# Editing a minibinder against a bacterial HD domain-containing protein

The starting design was a helical minibinder of 82 residues that laid its third helix, the following loop and its fourth helix against a bacterial HD domain-containing protein, with further contacts from its second helix. All structures and binding effects here came from computation, not measurement.

Target sequence: MEYSVSRLISEMIRYNAGDPRRIHHALKVYAFSKAIGGEERLSPAQRKILEAAAVLHDIGIHESERKYGSSAGRYQELEGPPAARELLKPFDLPTEFTDRVCYLIGHHHTYDGIDGIDYQILVEADFLVNLYEDGCTREAARSALERVFKTETGKGYLKSMFFSE

Starting binder: MTREERKARYRRLAREYYEEALRTGEIRLLVKAIVLAVAAARDIEDIDDSEFDEMVENFMRFYGPIMPADEIERAGREQLNR

The binder's Phe62, Tyr63 and Ile66 gathered around target Phe127, and Tyr63 also hydrogen-bonded to target Asp134 and the backbone of Asn130 and Leu131. Alongside them, binder Arg61 reached target His109. From helix 2, Val38 and Arg42 met the target loop at Gly135. From helix 4, Glu71 and Arg74 made salt bridges with target Arg147 and Glu139, respectively. Each step was made on, and compared with, the best design so far, called the parent.

## Step 1: p.Glu71Gly

Edited by p.Glu71Gly, the binder was predicted to bind about as strongly as the parent. Glycine gave up the salt bridge to target Arg147, but it also removed a negative charge close to target Glu139. The lost attraction and the relieved repulsion may have cancelled. The edit was not kept.

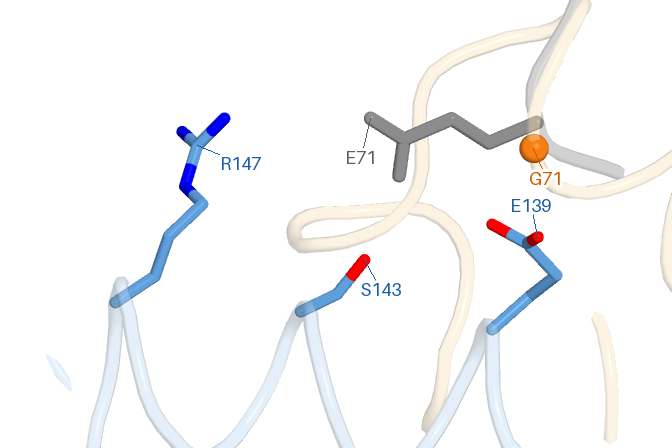
The p.Glu71Gly site, with the old side chain in gray, the new residue in orange and target Glu139, Ser143 and Arg147 in blue. Dashes in these pictures mark polar contacts in a single prediction; the discussion ignores those that don't recur across predictions.

## Step 2: p.Phe59Tyr

Under p.Phe59Tyr, predicted binding was worse, and the parent stayed. The binder's Phe59, on helix 3, had no consistent target partner, and the variant could not be placed reliably, so the contacts did not explain the cost of one added hydroxyl.

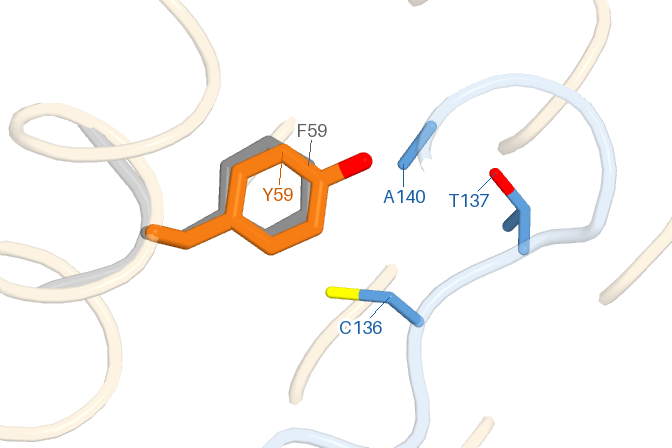
The p.Phe59Tyr site with target Cys136, Thr137 and Ala140.

## Step 3: p.Arg42Leu

With p.Arg42Leu in place, the binder underperformed the parent in the prediction. The arginine had hydrogen-bonded to the backbone of target Tyr132 and Glu133, at the end of a helix. A leucine side chain cannot do that, and the variant had no well-defined position. Those bonds may have mattered in this particular parent, which was retained.

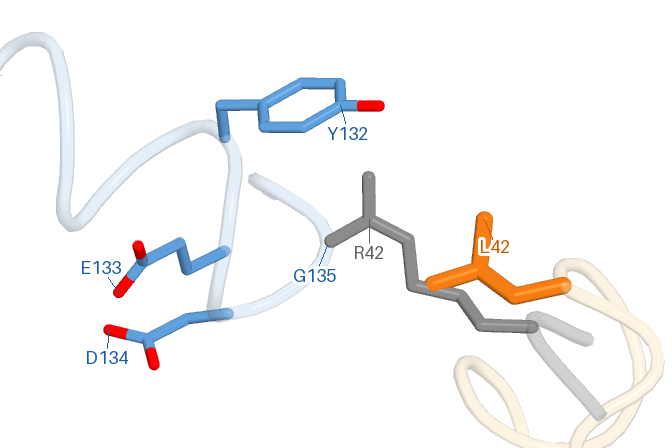
The p.Arg42Leu site with target Tyr132 through Gly135.

## Step 4: p.Arg61Lys

As for p.Arg61Lys, computed binding suffered, and the edit was dropped. Arginine had lain against target Gly73 and His109, hydrogen-bonding to that histidine and the Ser71 backbone. Lysine kept the charge, yet the binder's placement became uncertain, suggesting that charge alone did not satisfy this site.

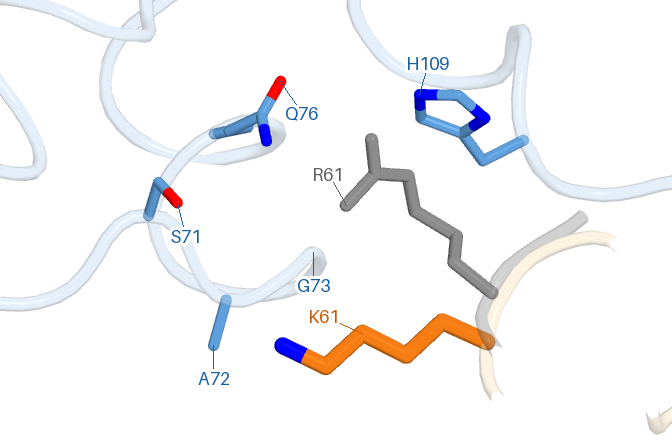
The p.Arg61Lys site with target Ser71, Gly73 and His109.

## Step 5: p.Tyr63Leu and p.Ile66Trp

The variant with p.Tyr63Leu and p.Ile66Trp was expected to bind far less strongly and was discarded. It gave no trustworthy arrangement. Leucine lacked the tyrosine's hydroxyl for hydrogen bonding around target Asp134, while tryptophan may have been too bulky for isoleucine's place among target Phe127, Ser143, Ala144 and Val148. Either edit, or both, could have been responsible.

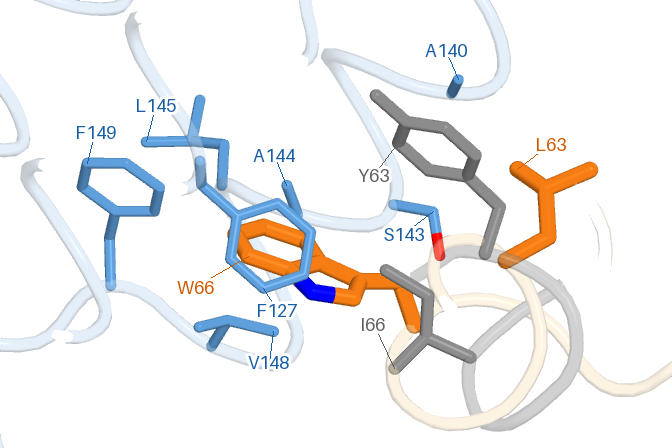
Both p.Tyr63Leu and p.Ile66Trp laid onto the parent's pose, with target Phe127, Ala140, Ala144 and Val148.

## Step 6: p.Val38Lys and p.Arg74Met

With p.Val38Lys and p.Arg74Met, the modelled grip was looser than before. One edit put a long, charged side chain where valine had rested on target Gly135, and the other removed the salt bridge to target Glu139. The complex was poorly defined and the two effects could not be separated. Neither edit was kept.

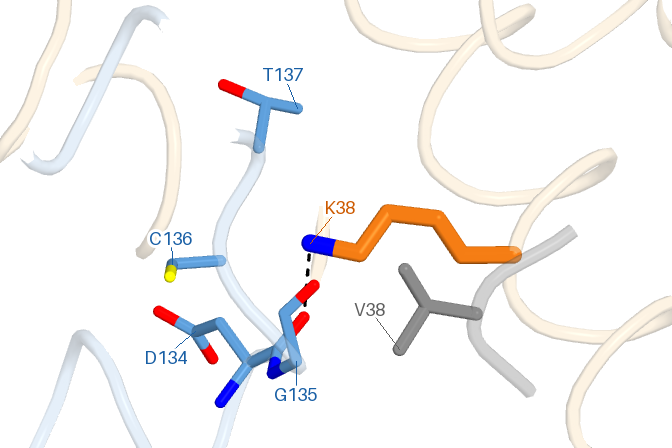
The p.Val38Lys site with target Asp134 through Thr137.

## Step 7: p.Arg61Met

When edited by p.Arg61Met, the binder was computed to bind about as strongly as the parent, which stayed. Methionine lost arginine's hydrogen bonds but still covered target Gly73 and His109, while binder Glu78 came near the like-charged target Glu139. Taken with the lysine result, this suggested that packing mattered more than charge at position 61.

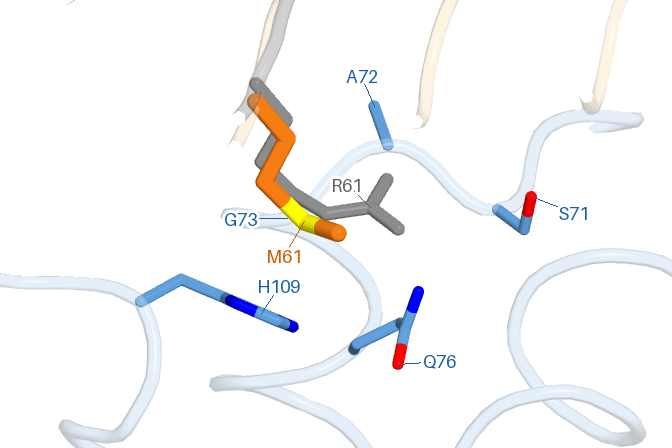
The p.Arg61Met site with target Ser71, Gly73 and His109.

## Step 8: p.Phe62Arg

Under p.Phe62Arg, predicted binding was better, and the variant became the parent. Phenylalanine had sat among target His109, Asp126, Phe127 and Asn130, a fairly polar setting for a hydrophobic ring. Arginine kept contact with the last two and added a salt bridge to target Asp134, while its backbone hydrogen-bonded to target Tyr111.

The interface adjusted around it. Binder Asn58 let go of Asp134 and binder Glu54 of target Arg22, while binder Phe59 now reached target Cys136. Arginine probably suited the site because it could both pack and pair with an acid.

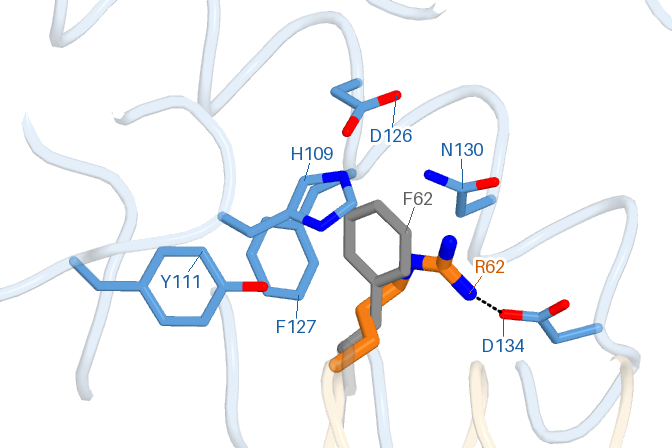
The p.Phe62Arg site with target Tyr111, Phe127, Asn130 and Asp134.

## Step 9: p.Tyr63Arg

With p.Tyr63Arg in place, the binder was predicted to fall far short of the parent, and the edit was dropped. Tyrosine had set its ring against target Phe127, Leu131 and Ala140 while hydrogen-bonding to Asp134 and nearby backbone. Arginine yielded no dependable complex. Although it too can donate hydrogen bonds, it apparently could not replace a rigid ring tipped with a hydroxyl.

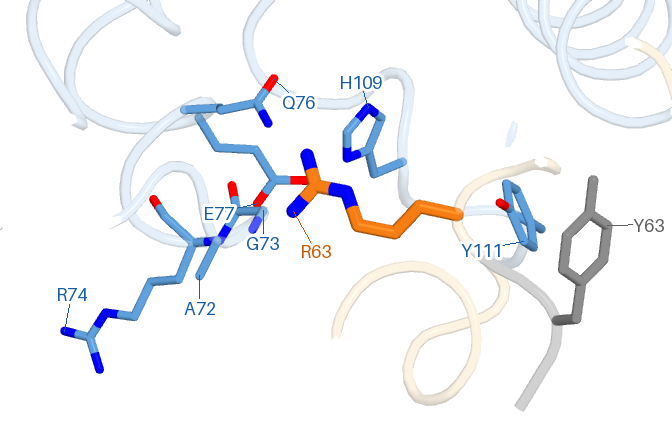
The p.Tyr63Arg variant laid onto the parent's pose, with target Gly73, Glu77, His109 and Tyr111.

## Step 10: p.Arg42Met and p.Met67Tyr

In the case of p.Arg42Met with p.Met67Tyr, computed binding suffered badly, and the parent stayed. Methionine could not supply arginine's hydrogen bonds to the backbone of target Tyr132 and Glu133. In the binder's loop, a stiff ring replaced the flexible side chain lying on target Glu139 and Ala140. Lost bonds and crowding were both plausible causes, but the variant's placement was too uncertain to tell.

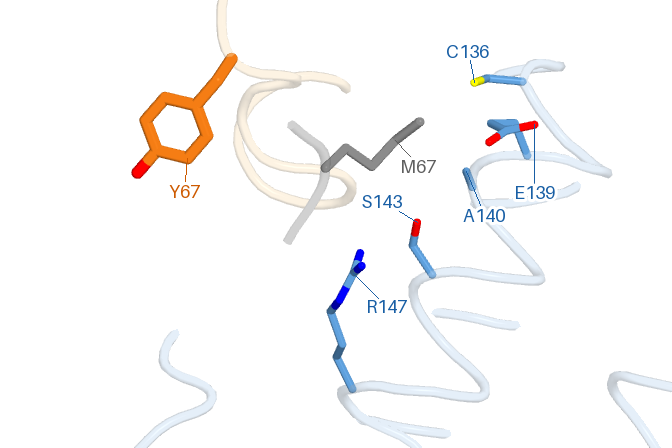
The p.Met67Tyr edit laid onto the parent's pose, with target Glu139, Ala140 and Ser143.

## Step 11: p.Arg61Tyr

The p.Arg61Tyr variant was expected to bind more strongly and became the parent. Tyrosine kept the contacts with target Gly73 and His109, extended over target Arg74 and Glu77, and hydrogen-bonded to Glu77 instead of His109. Farther off, binder Ala75 and Gln79 came back against target Thr137. The ring's broader coverage and its hydroxyl may explain why it gained where methionine had only held level.

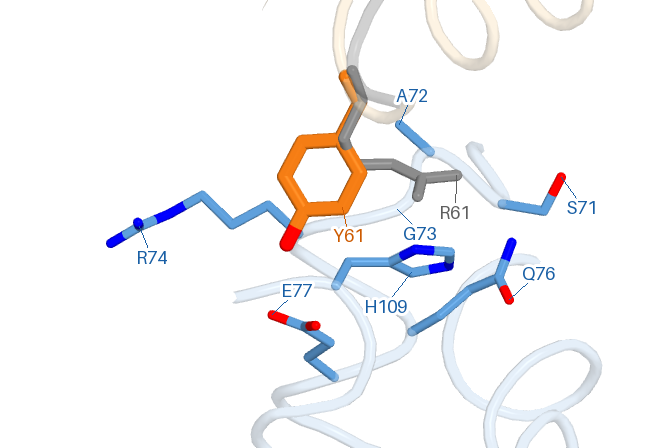
The p.Arg61Tyr site with target Gly73, Arg74, Glu77 and His109.

## Step 12: p.Met55Arg and p.Pro68Thr

After p.Met55Arg and p.Pro68Thr, the predicted grip was about as tight as before, and neither edit was kept. Binder position 55, previously without a regular partner, acquired only a like-charged neighbour in target Arg21. In the loop, threonine merely grazed target Arg147, where proline had rested. Neither offered an evident new attraction.

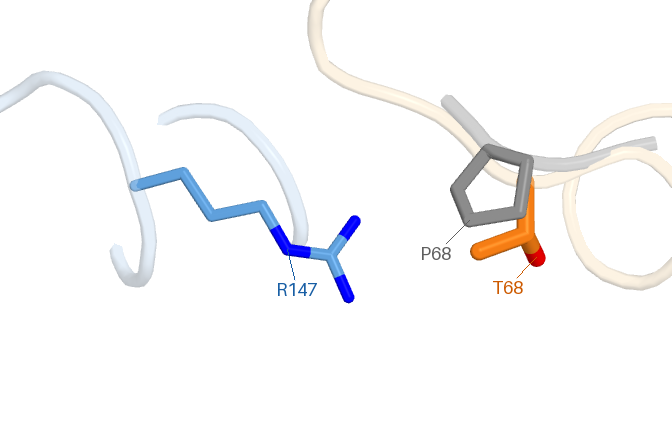
The p.Pro68Thr site with target Arg147.

## Step 13: p.Val38Ala and p.Phe59Tyr

Once edited by p.Val38Ala and p.Phe59Tyr, the binder was predicted to bind more strongly, and both edits were carried forward. Alanine still met target Gly135, and tyrosine only brushed target Cys136 and Ala140. The new contacts lay elsewhere, notably hydrogen bonds from binder Glu78 to target Thr137 and the Arg138 backbone.

Alone, p.Phe59Tyr had hurt the starting design. The smaller residue at 38 or the intervening edits at 61 and 62 may have let the binder settle differently, so neither new edit could be credited separately.

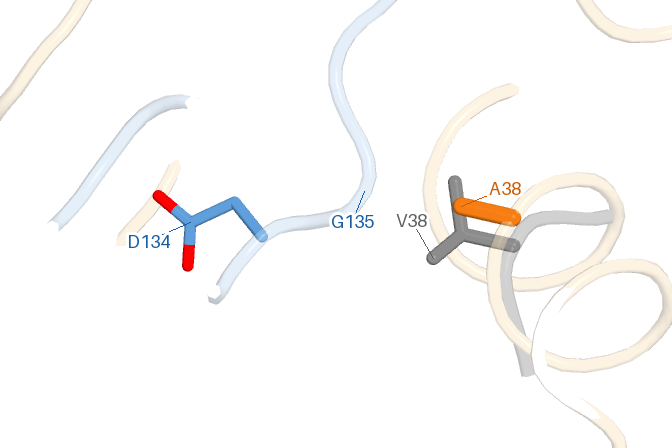
The p.Val38Ala site with target Asp134 and Gly135.

## Step 14: p.Glu71Arg and p.Arg74Ile

Under p.Glu71Arg and p.Arg74Ile, modelled binding was far worse, and the pair was dropped. The new Arg71 took over the salt bridge to target Glu139, which Ile74 hardly reached, but the bridge to target Arg147 was gone. Binder Glu78 and Arg82 also lost contact with target Arg138 and Thr137, respectively. Helix 4 seemed to need more than a positive charge somewhere near Glu139.

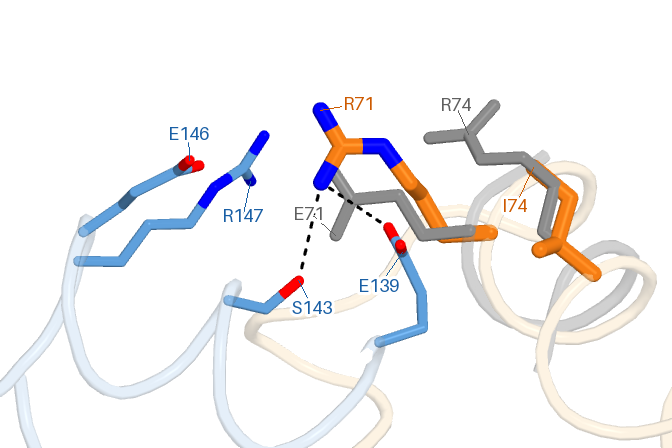
The p.Glu71Arg and p.Arg74Ile sites with target Glu139, Ser143, Glu146 and Arg147.

## Step 15: p.Ala75Lys

With p.Ala75Lys in place, the binder was computed to underperform the parent by a wide margin, so the edit was dropped. Alanine had sat against target Glu139, a seemingly good partner for lysine, yet no reliable complex emerged. Helix 4 perhaps lay too close to the target there to admit a long side chain.

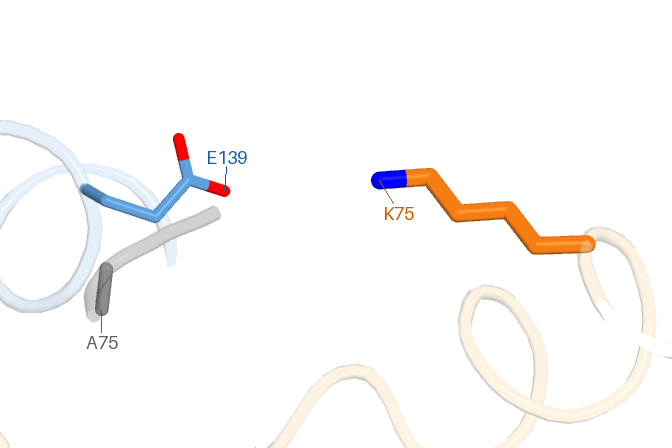
The p.Ala75Lys variant laid onto the parent's pose, with target Glu139.

## Step 16: p.Arg42Leu and p.Pro68Thr

As for p.Arg42Leu with p.Pro68Thr, predicted binding improved, giving a new parent. Leucine exchanged a hydrogen bond to the target Glu133 backbone for packing against Gly135. Threonine, like proline in this parent, only skimmed target Arg147. Binder Glu71 and Glu78 settled against target Glu139.

The same leucine had been unfavourable in step 3. Its neighbour on helix 2 was now Ala38, which may have made room for it, although its effect was not isolated from the threonine's.

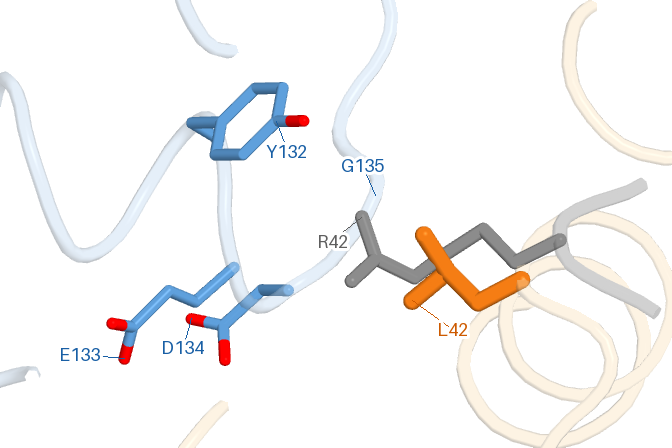
The p.Arg42Leu site with target Tyr132, Glu133, Asp134 and Gly135.

## Step 17: p.Glu57Met and p.Tyr63Arg

The variant with p.Glu57Met and p.Tyr63Arg was expected to bind far less strongly and was discarded. Its position on the target was unresolved. Methionine could not keep glutamate's salt bridge to target Arg74, and the tyrosine's packing and hydrogen bonding were again given up. Judging from step 9, losing the tyrosine may have been enough.

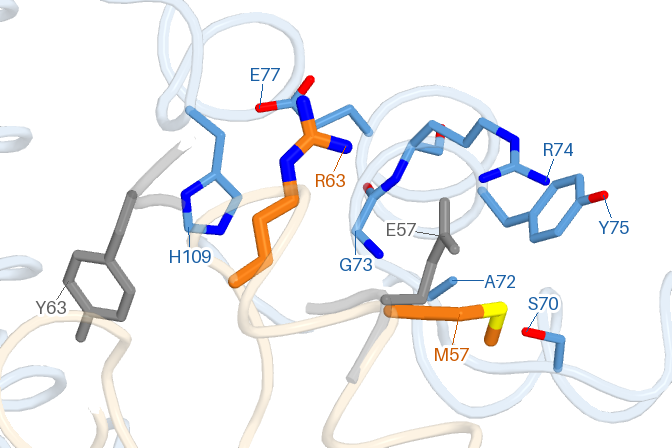
Both p.Glu57Met and p.Tyr63Arg laid onto the parent's pose, with target Ala72, Arg74, Glu77 and His109.

## Step 18: p.Gly76Ala and p.Gln79Leu

With p.Gly76Ala and p.Gln79Leu, the computed grip was looser, and the parent stayed. Binder position 76 made no lasting target contact before or after. Leucine lay against target Gly135 and Thr137 but lacked glutamine's hydrogen bond to the Gly135 backbone. Binder Ala38 and Leu42 also left Gly135, and binder Glu57 lost its salt bridge, so the pair may have shifted the binder's whole seating.

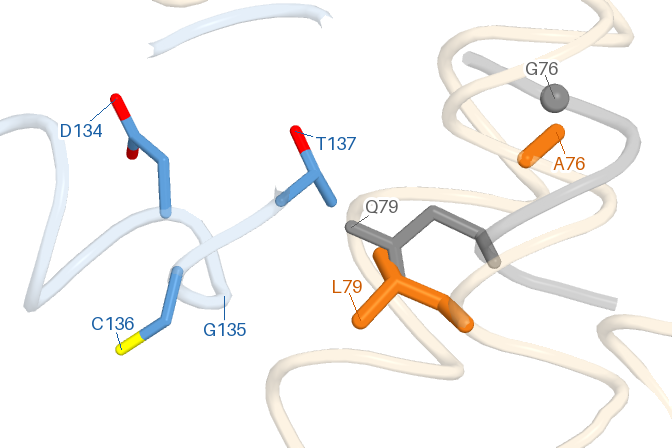
The p.Gly76Ala and p.Gln79Leu sites with target Asp134 through Thr137.

## The final design and what the target wants

The best design came from step 16 and was predicted to bind far better than the start, with a confidently modelled interface. It carried p.Val38Ala, p.Arg42Leu, p.Phe59Tyr, p.Arg61Tyr, p.Phe62Arg and p.Pro68Thr.

Final binder: MTREERKARYRRLAREYYEEALRTGEIRLLVKAIVLAAAAALDIEDIDDSEFDEMVENYMYRYGPIMTADEIERAGREQLNR

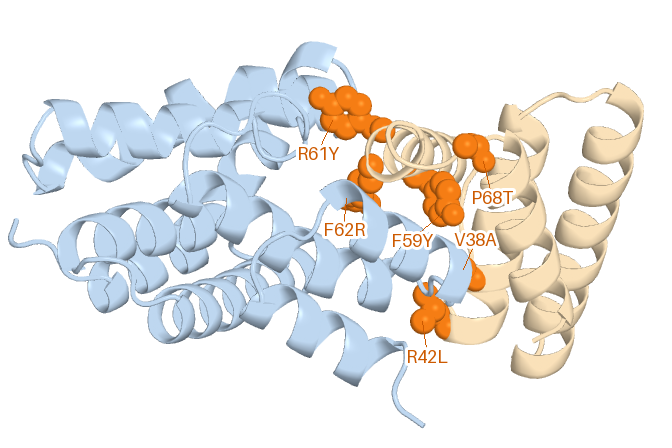
The final complex, with the target pale blue, the binder pale orange and side chains that differ from the start as orange spheres.

The predictions favored side chains on helix 3 that both packed and made polar bonds: Tyr61 against target Glu77 and His109, Arg62 paired with target Asp134, and Tyr63 against target Phe127, Leu131 and Asp134. In the loop, they favored keeping the hydrophobic Ile66 and Met67, though aromatic replacements were tried only alongside other edits.

On helix 4, the favored design kept Arg74 opposite target Glu139, a small residue at 75 and a hydrogen-bonding Gln79, with only position 75 tested alone. On helix 2, nonpolar Ala38 and Leu42 suited target Gly135 in the later parents, but Leu42, like Tyr59, depended on the surrounding edits.

Above all, the predictions argued against replacing Tyr63, and against adding a long positive side chain, as at 63 or 75, simply because a target acid lay nearby.